# Side-chain swaps in a minibinder for a pRiA4b ORF-3-like protein

The target is the plasmid pRiA4b ORF-3-like protein from Hyphomicrobiales.

Target sequence: MVLKSTTKRRSPTILQFRIFLKDVSPMVWRRVQVPSTMTLREFHGVLQVVMGWESIHLYQFVIRTVRYGSWETAANSPKVALDDLKLGKGSRFLYEYDLNIPWEHEIRLEERGSVKPETRYPNCPGGDGNCPQEDCGGPEGWMWRQDNAFGYEMVEDGGDAGRCVAPAVP

Starting binder sequence: MILTFTIFDNDTGEPIGTVDFDPDADPDDDAAVFFVLRMPDGALAFWYLDPDDDNIAPLLVRDKKTGEITTFLAKKN

In silico complex, binder last:
């Protein structure tokens, strides 16, 4: 495959985040690398895919007490770029999805870096833990199902779903 | 209006599938819009349209069966 080189005026900064799904066991986490020019709305999309969810519920980020997300929550617009949030290494904030029965995530900025050649962004270079079905009744529902289930009616299609593979070099 | 993009294999460069995108599905998003999409085989994908090149987009895909997450390059038909 020939990757078409488009004009790159300046390489964006790449932000590496660790995402922990709260209140579930075994631990479910993902690591993602995204361009710093990505908005919170777009970042929500990345988070949905890495958790295996379909973006059918309201969401918000809570960053230094400021909420960004779905209009229905009276939150600020999520069309704010990650660059504009002034995040430092080790910064932590919350991501909440399904504001009726919330999935809460702690998100931590792990590293900043430059674009690596032959790497596609966004990507998910690491992770572990089976992602709950988004409408299983939240963390309590997920934990109840694991404690009471025969196991296999809760088909997690990626039994090794925490596994992430870096993009292949073309 | 539905836009169709072709997804290419990272190693061989051969087409491996398509994805349809409806830019009008969320009228509140007026920039380089993207959404979580369900692909025909059930995989979930995050689509990011580059505002400087609207014919090429990275596509972050989670495989339904394995949960493997891979970033592909998609090109507008």
């Amino acid at each position: 495959m020939v990757l078409k080189s488009t004009t790159k005026r300046r390489s964006p900064t790449i932000l590496q985040f660790r995402i922990f799904l709260k209140d579930v066991s075994p631990m479910v986490w993902r690591r993602v690398q995204v361009p710093s020019t990505m908005t919170l709305r777009e970042f929500h999309g990345v988070l949905q895919v890495v958790m295996g969810w379909e973006s059918i519920h309201l969401y918000q980020f809570v960053i230094r007490t400021v909420r960004y997300g779905s209009w229905e929550t009276a939150a600020n617009s999520p069309k704010v770029a990650l660059d504009d949030l002034k995040l430092g290494k080790g910064s932590r904030f919350l991501y909440e999805y399904d504001l009726n029965i919330p999935w809460e995530h702690e998100i931590r900025l792990e590293e900043r870096g430059s674009v690596k050649p032959e790497t596609r962004y966004p990507n998910c270079p690491g992770g572990d833990g089976n992602c709950p079905q988004e409408d299983c009744g939240g963390p309590e529902g997920w934990m109840w199902r694991q404690d009471n289930a025969f196991g296999y009616e809760m088909v997690e299609d990626g039994g090794d779903a925490g596994r992430c593979v870096a993009p292949a070099v073309p | 209006m539905i836009l169709t993009f072709t997804i290419f294999d990272n190693d061989t460069g051969e087409p491996i599938g398509t994805v349809d995108f409806d830019p009008d599905a969320d009228p509140d998003d007026d920039a380089a819009v993207f959404f979580v999409l369900r692909m025909p085989d059930g995989a979930l994908a995050f689509w990011y349209l580059d505002p400087d090149d609207d014919n090429i987009a990275p596509l972050l895909v989670r495989d339904k069966k394995t949960g493997e997450i891979t970033t592909f390059l998609a090109k507008k038909n």

Every structure and outcome here reflects a computed view of the interface, and none comes from a laboratory measurement.

## K75R

What happens when arginine replaces the binder's K75?

Result: The swap is predicted to be neutral. Neither side chain keeps a steady hold on the target from this spot in strand 6. The binder shifts, bringing its F35 against target R41 and breaking the salt bridge from its D30 to target K79. The starting design remains the parent sequence.

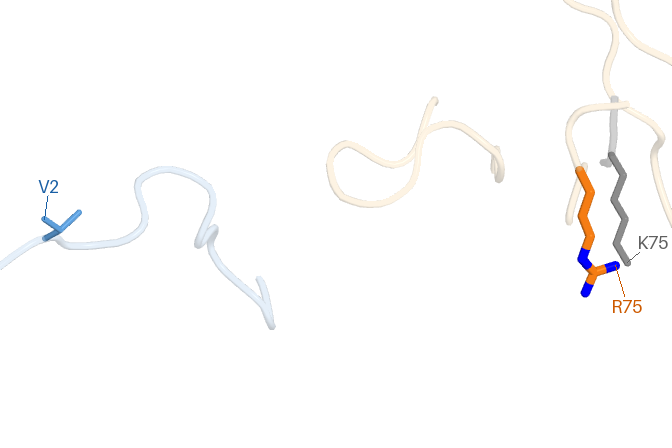
K75R and target V2, with the old side chain in gray, the new one in orange and the target in blue. Each close-up shows one of several predicted models, with close polar atoms joined by dashes; the text goes by what most predictions agree on, which may be fewer bonds.

## N10D and V61Q

How does the binder fare with aspartate at loop position 10 and glutamine at position 61 in strand 5?

Result: This mutant ranks lower and is set aside. Binder N10 only grazes target R120, whereas D10 forms a salt bridge with it. Position 61 brushes target V49 either way. Losing a valine, which suits strands well, may outweigh the new charge pair, but the two effects cannot be separated.

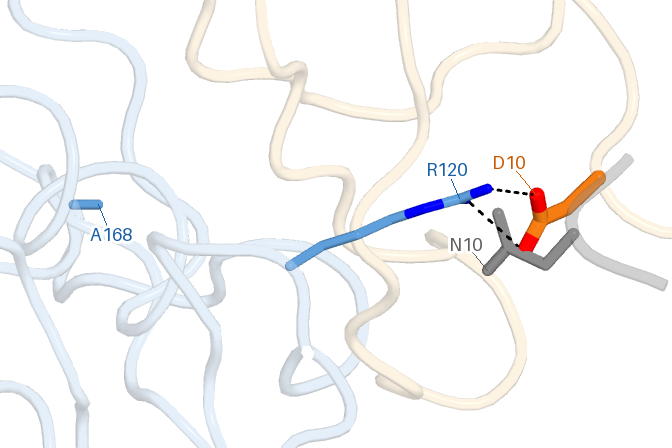
N10D with target R120 and A168.

## P58S

What does serine do in place of the proline in binder strand 5?

Result: The mutant is predicted to bind far better and becomes the parent sequence. Binder P58 rests against target Y121, while S58 forms a hydrogen bond to that residue's backbone. Proline has no hydrogen bond donor, so a small polar residue plausibly suits this backbone better. Elsewhere, binder D30 gains a hydrogen bond to target S77, and the backbone of binder A31 gains one to target Y59, which may add to the benefit.

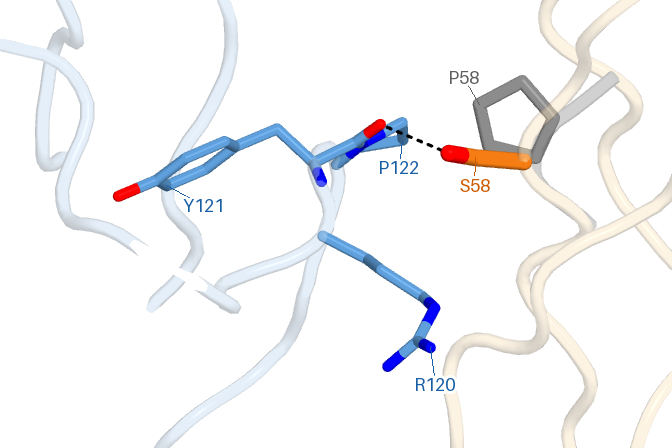
P58S with target R120, Y121 and P122.

## E68M

Does it matter if the binder's acidic E68, in strand 6, becomes methionine?

Result: The ranking is essentially unchanged, so E68 stays. The glutamate has no lasting partner on the target, and methionine only brushes target R163, probably too lightly to bury much nonpolar surface.

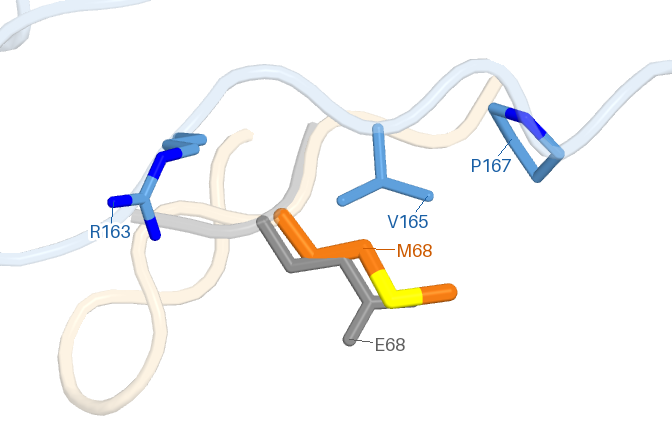
E68M with target R163, V165 and P167.

## L44F

How does phenylalanine compare with the binder's L44 in strand 4?

Result: The predicted effect is negative, and leucine is kept. Both side chains lie against target E54, so the contacts do not explain the drop. A rigid ring may fit this space less comfortably.

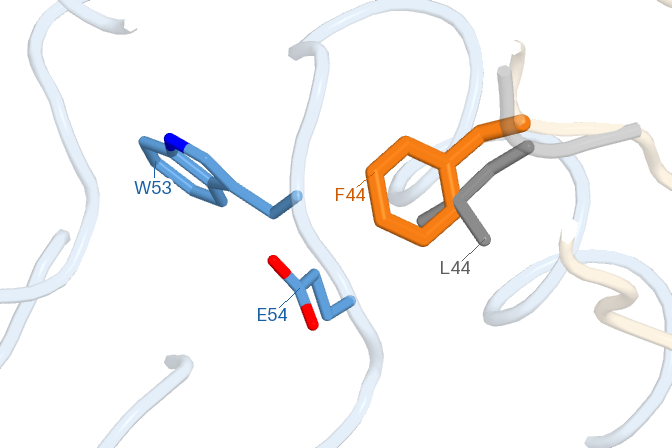
L44F with target W53 and E54.

## A31E

What follows when the binder's loop residue A31 becomes glutamate?

Result: The swap is predicted to be deleterious and is dropped. Alanine nestles against target Y59 and P78, with a hydrogen bond from its backbone to Y59. Glutamate keeps none of this, the binder shifts, and its D30 lets go of target S77 and K79. A long, charged side chain seems hard to accommodate here.

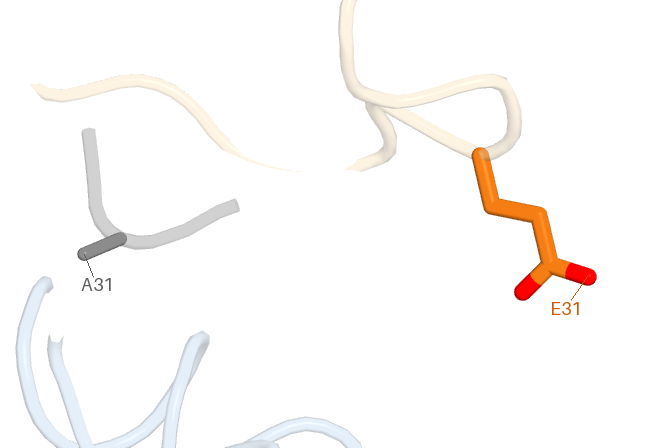
A31E, with the old binder overlaid on the new pose and no target residue near enough to draw.

## D29I

What if isoleucine replaces D29 in the same binder loop?

Result: This mutant is predicted to bind worse, so D29 remains. Aspartate lightly touches target R41 and W71, and isoleucine grazes only R41. The clearer losses are next door: binder D30 stops packing against target S77 and K79, and binder A31 loses its hydrogen bond to target Y59. D29 may therefore matter mostly for the loop's shape.

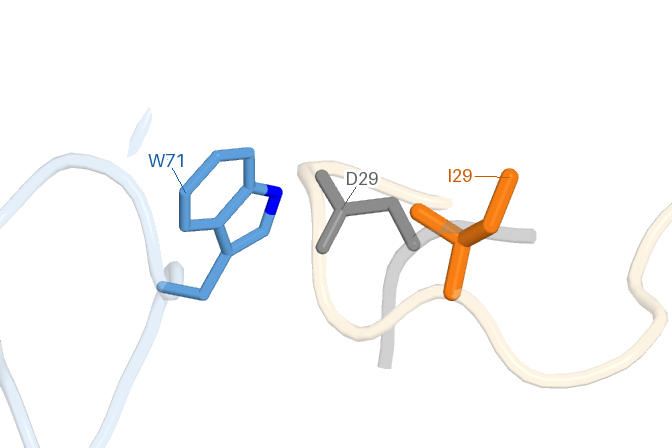
D29I with target W71.

## W47F

What comes of trading the binder's W47, in strand 4, for a smaller aromatic residue?

Result: W47F is predicted to be beneficial and joins the parent sequence. Neither ring contacts the target steadily, although binder F34 now settles against target R41. The benefit is presumably indirect, perhaps arising from packing within the binder.

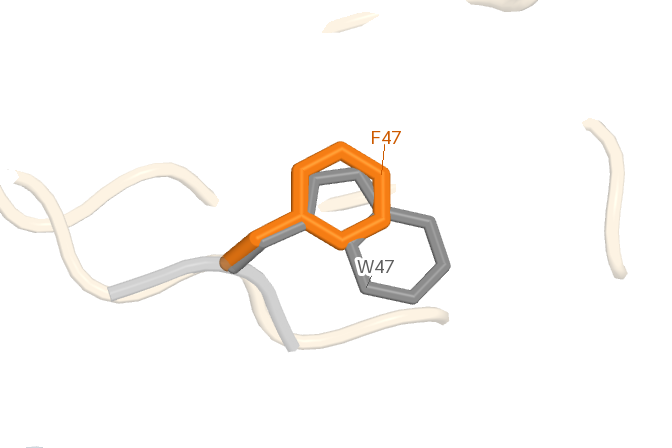
W47F, with no target residue close enough to show.

## I69Y

How does tyrosine perform in place of I69 in binder strand 6?

Result: The predicted effect is neutral, and isoleucine stays. Tyrosine preserves the packing against target V50 and C124, and adds hydrogen bonds to target R30 and the V50 backbone. Meanwhile, the binder loop around D30 and A31 exchanges some contacts for others. Extra bonds at one position need not improve the interface as a whole.

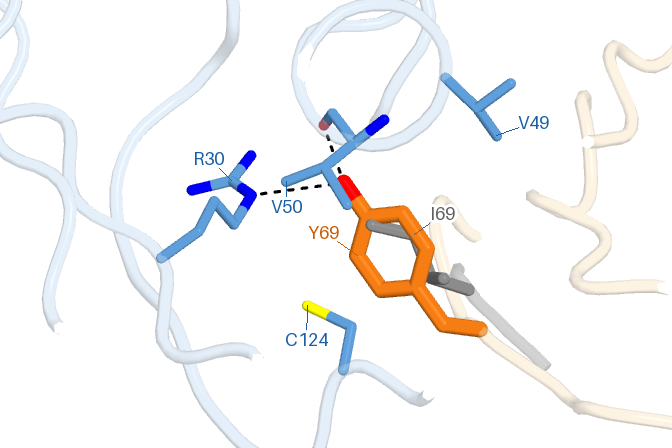
I69Y with target R30, V49, V50 and C124.

## N10D and A31D

What happens with aspartate at binder loop positions 10 and 31?

Result: The pair ranks lower and is not carried forward. Binder position 10 trades a hydrogen bond with target R120 for a salt bridge, while D31 loses alanine's contacts with target Y59 and P78. The resemblance to A31E makes position 31 a likely cause, though N10D could also contribute.

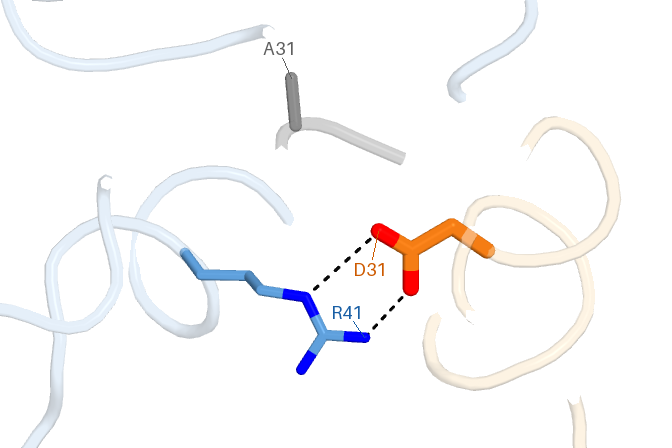
A31D with target R41, the old binder overlaid on the new pose.

## A32G

What is the effect of removing the methyl group from the binder's loop residue A32?

Result: The mutant ranks about level with the parent sequence, which is retained. The backbone hydrogen bond from binder position 32 to target R41 disappears, the pose moves, and binder D30 leaves target S77 and K79. New packing of binder V36 against target E54 and S55 may compensate.

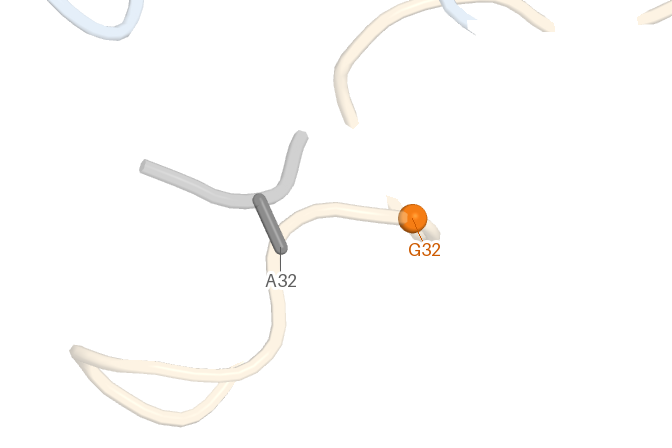
A32G, with the old binder laid over the new pose and no target residue within drawing range.

## L60W

How does the interface respond to tryptophan in place of L60 in binder strand 5?

Result: The swap is predicted to be strongly deleterious, and L60 is kept. Leucine sits between target helix residues V46 and V49 and target loop residues P122 and N123. Tryptophan reaches target C124 but gives up the packing on V49. Its broad ring is probably too bulky for a site that leucine fills neatly.

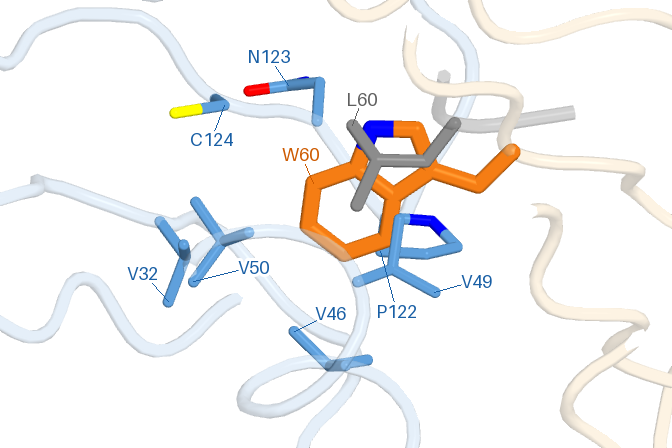
L60W with target residues including V46, V49, P122, N123 and C124.

## A45G and L73S

What if the binder's A45 in strand 4 becomes glycine and its L73 in strand 6 becomes serine?

Result: Together the swaps are predicted to make little difference, and neither is adopted. Position 45 skims target V49 before and after. Serine touches target R120 more lightly than leucine does, but binder N10 now leans on that arginine and may make up for it.

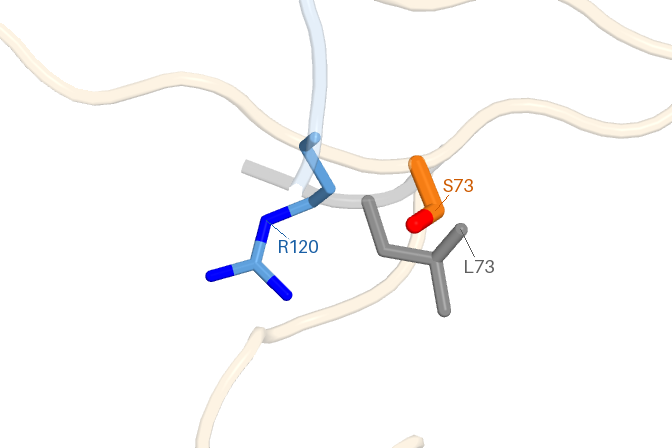
L73S with target R120.

## V36T

How does threonine compare with V36 in binder strand 3?

Result: Predicted binding is worse, so valine stays. V36 lies against G45 and V49 on the target helix, whereas threonine scarcely reaches G45. The binder also moves, and its D30 parts from target S77 and K79. The two side chains have similar shapes, which suggests that a hydroxyl is a poor match for this nonpolar patch.

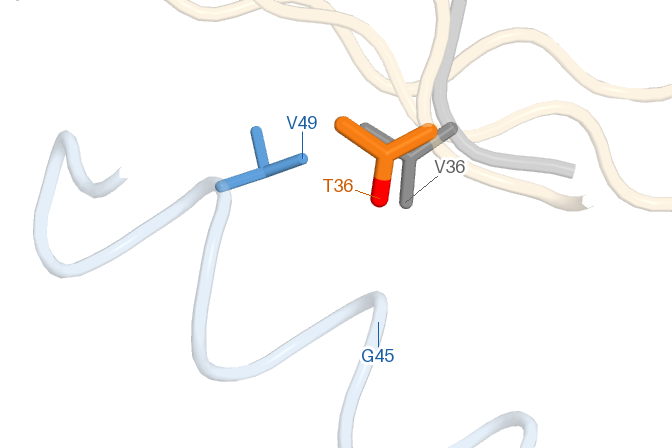
V36T with target G45 and V49.

## R38L and K65D

What happens when the binder's R38 in strand 3 becomes leucine and its loop residue K65 becomes aspartate?

Result: The predicted effect is positive, and both swaps enter the parent sequence. L38 gives up arginine's salt bridge to target E54 and finds no steady partner. D65 grazes target D160, where lysine has no lasting contact. Binder V33 takes over from F34 against target R41, and binder V36 gains packing on target S55. These contacts offer no clear explanation, and neither swap can be credited alone.

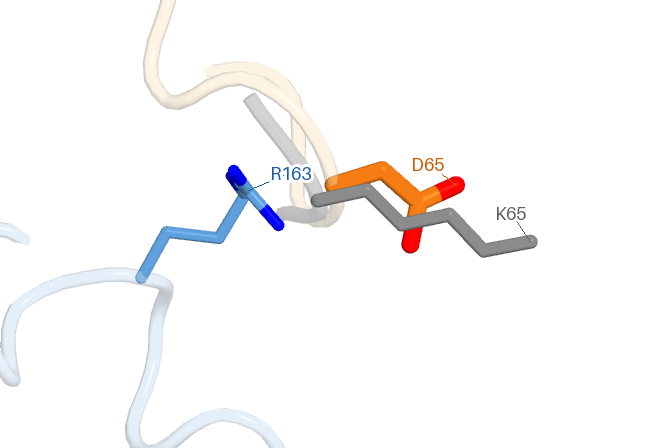
K65D with target R163.

## D26K and V36G

How does the binder do with lysine at loop position 26 and glycine at position 36 in strand 3?

Result: This mutant ranks far lower and is discarded. Reversing the charge at position 26 removes a salt bridge to target R41, and glycine loses valine's packing on target G45 and S55. In the shifted pose, binder D29 pairs with target K79 while binder D30 loses its hold. Either swap could account for much of the damage.

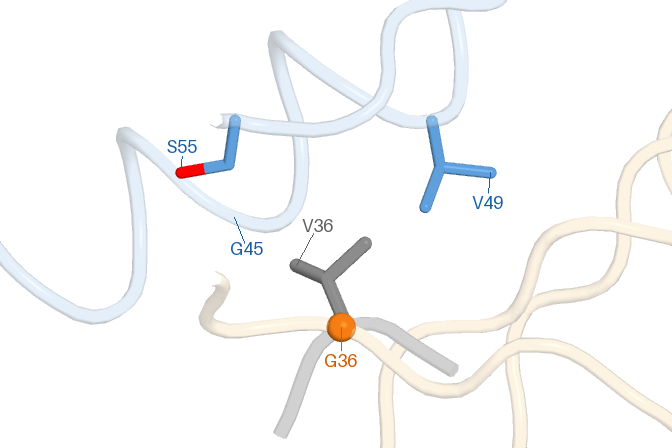
V36G with target G45, V49 and S55.

## F72L

What does leucine do in place of F72 in binder strand 6?

Result: The swap is predicted to be deleterious, leaving F72 in place. Both residues only brush target R120, yet the pose changes and binder D30 separates from target S77 and K79. The ring may support the binder's own structure.

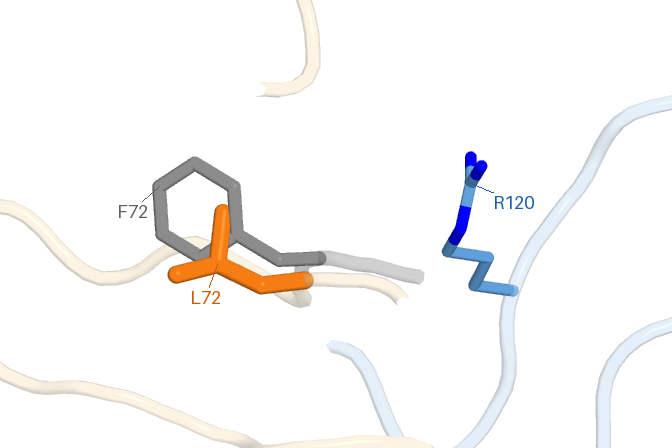
F72L with target R120.

## D29W and V33Q

What follows when the binder's loop residues D29 and V33 become tryptophan and glutamine?

Result: The mutant is predicted to bind worse, and the parent sequence stands. W29 merely grazes target R41, and Q33 loses valine's packing against it. Hydrogen bonds from binder D30 to target S77 and from binder A31 to target Y59 also vanish. This echoes the loop disturbance with D29I, although either swap may be responsible.

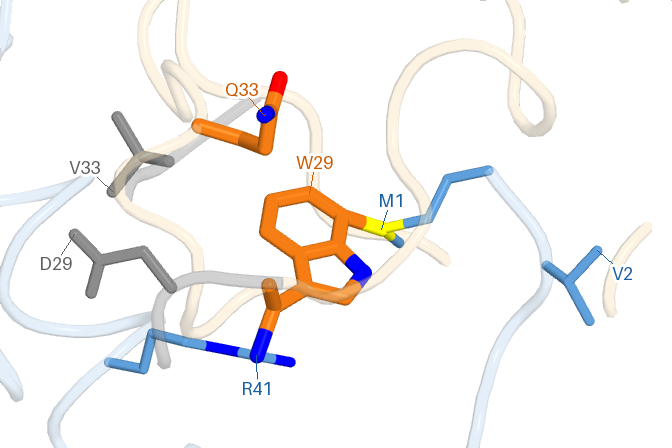
D29W and V33Q with target M1, V2 and R41, the old binder overlaid on the new pose.

## The design with R38L, W47F, P58S and K65D

The best design carries these four swaps. It ranks far higher than the start, and its interface is predicted with confidence.

Final binder sequence: MILTFTIFDNDTGEPIGTVDFDPDADPDDDAAVFFVLLMPDGALAFFYLDPDDDNIASLLVRDKDTGEITTFLAKKN

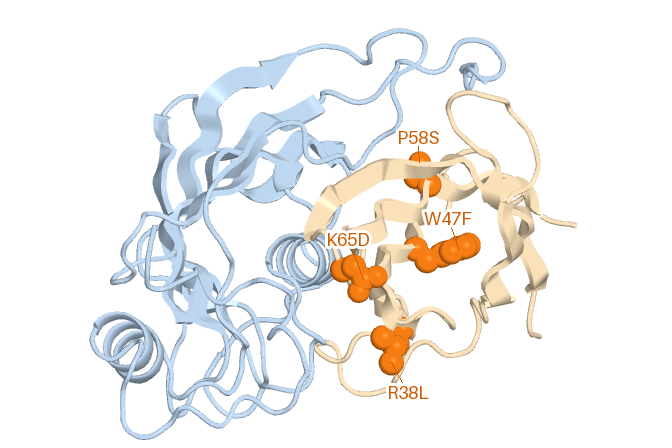
The final complex, with the target in pale blue, the binder in pale orange and the side chains that differ from the start as orange spheres.

## What this target wants from a binder

The predictions favor a nonpolar strand face over the target helix around G45, V46 and V49 and the neighboring loops. Binder V36, L44, F46, Y48, L60 and I69 supply much of this packing, though F46 and Y48 are untested. Valine is preferred to threonine at 36, and leucine to the aromatics tried at 44 and especially 60. Position 69 accepts isoleucine or tyrosine.

Along the target's R120 to P122 loop, the models favor small hydrogen-bonding residues. Binder S58 gives the largest predicted gain, and binder N10 and T71 bond to the same stretch. Both mutants containing N10D rank lower despite the added salt bridge.

The binder loop from 26 to 33 fares best with acidic D26 and D30 facing target R41 and K79, aspartate at 29, and a small alanine at 31 against target Y59 and P78. The predictions argue against acidic residues at 31 and bulky nonpolar ones at 29. Many lower-ranked mutants loosen this loop, though some neutral ones do too.

Finally, binder positions with little target contact still count: the predictions favor phenylalanine over tryptophan at 47 and over leucine at 72.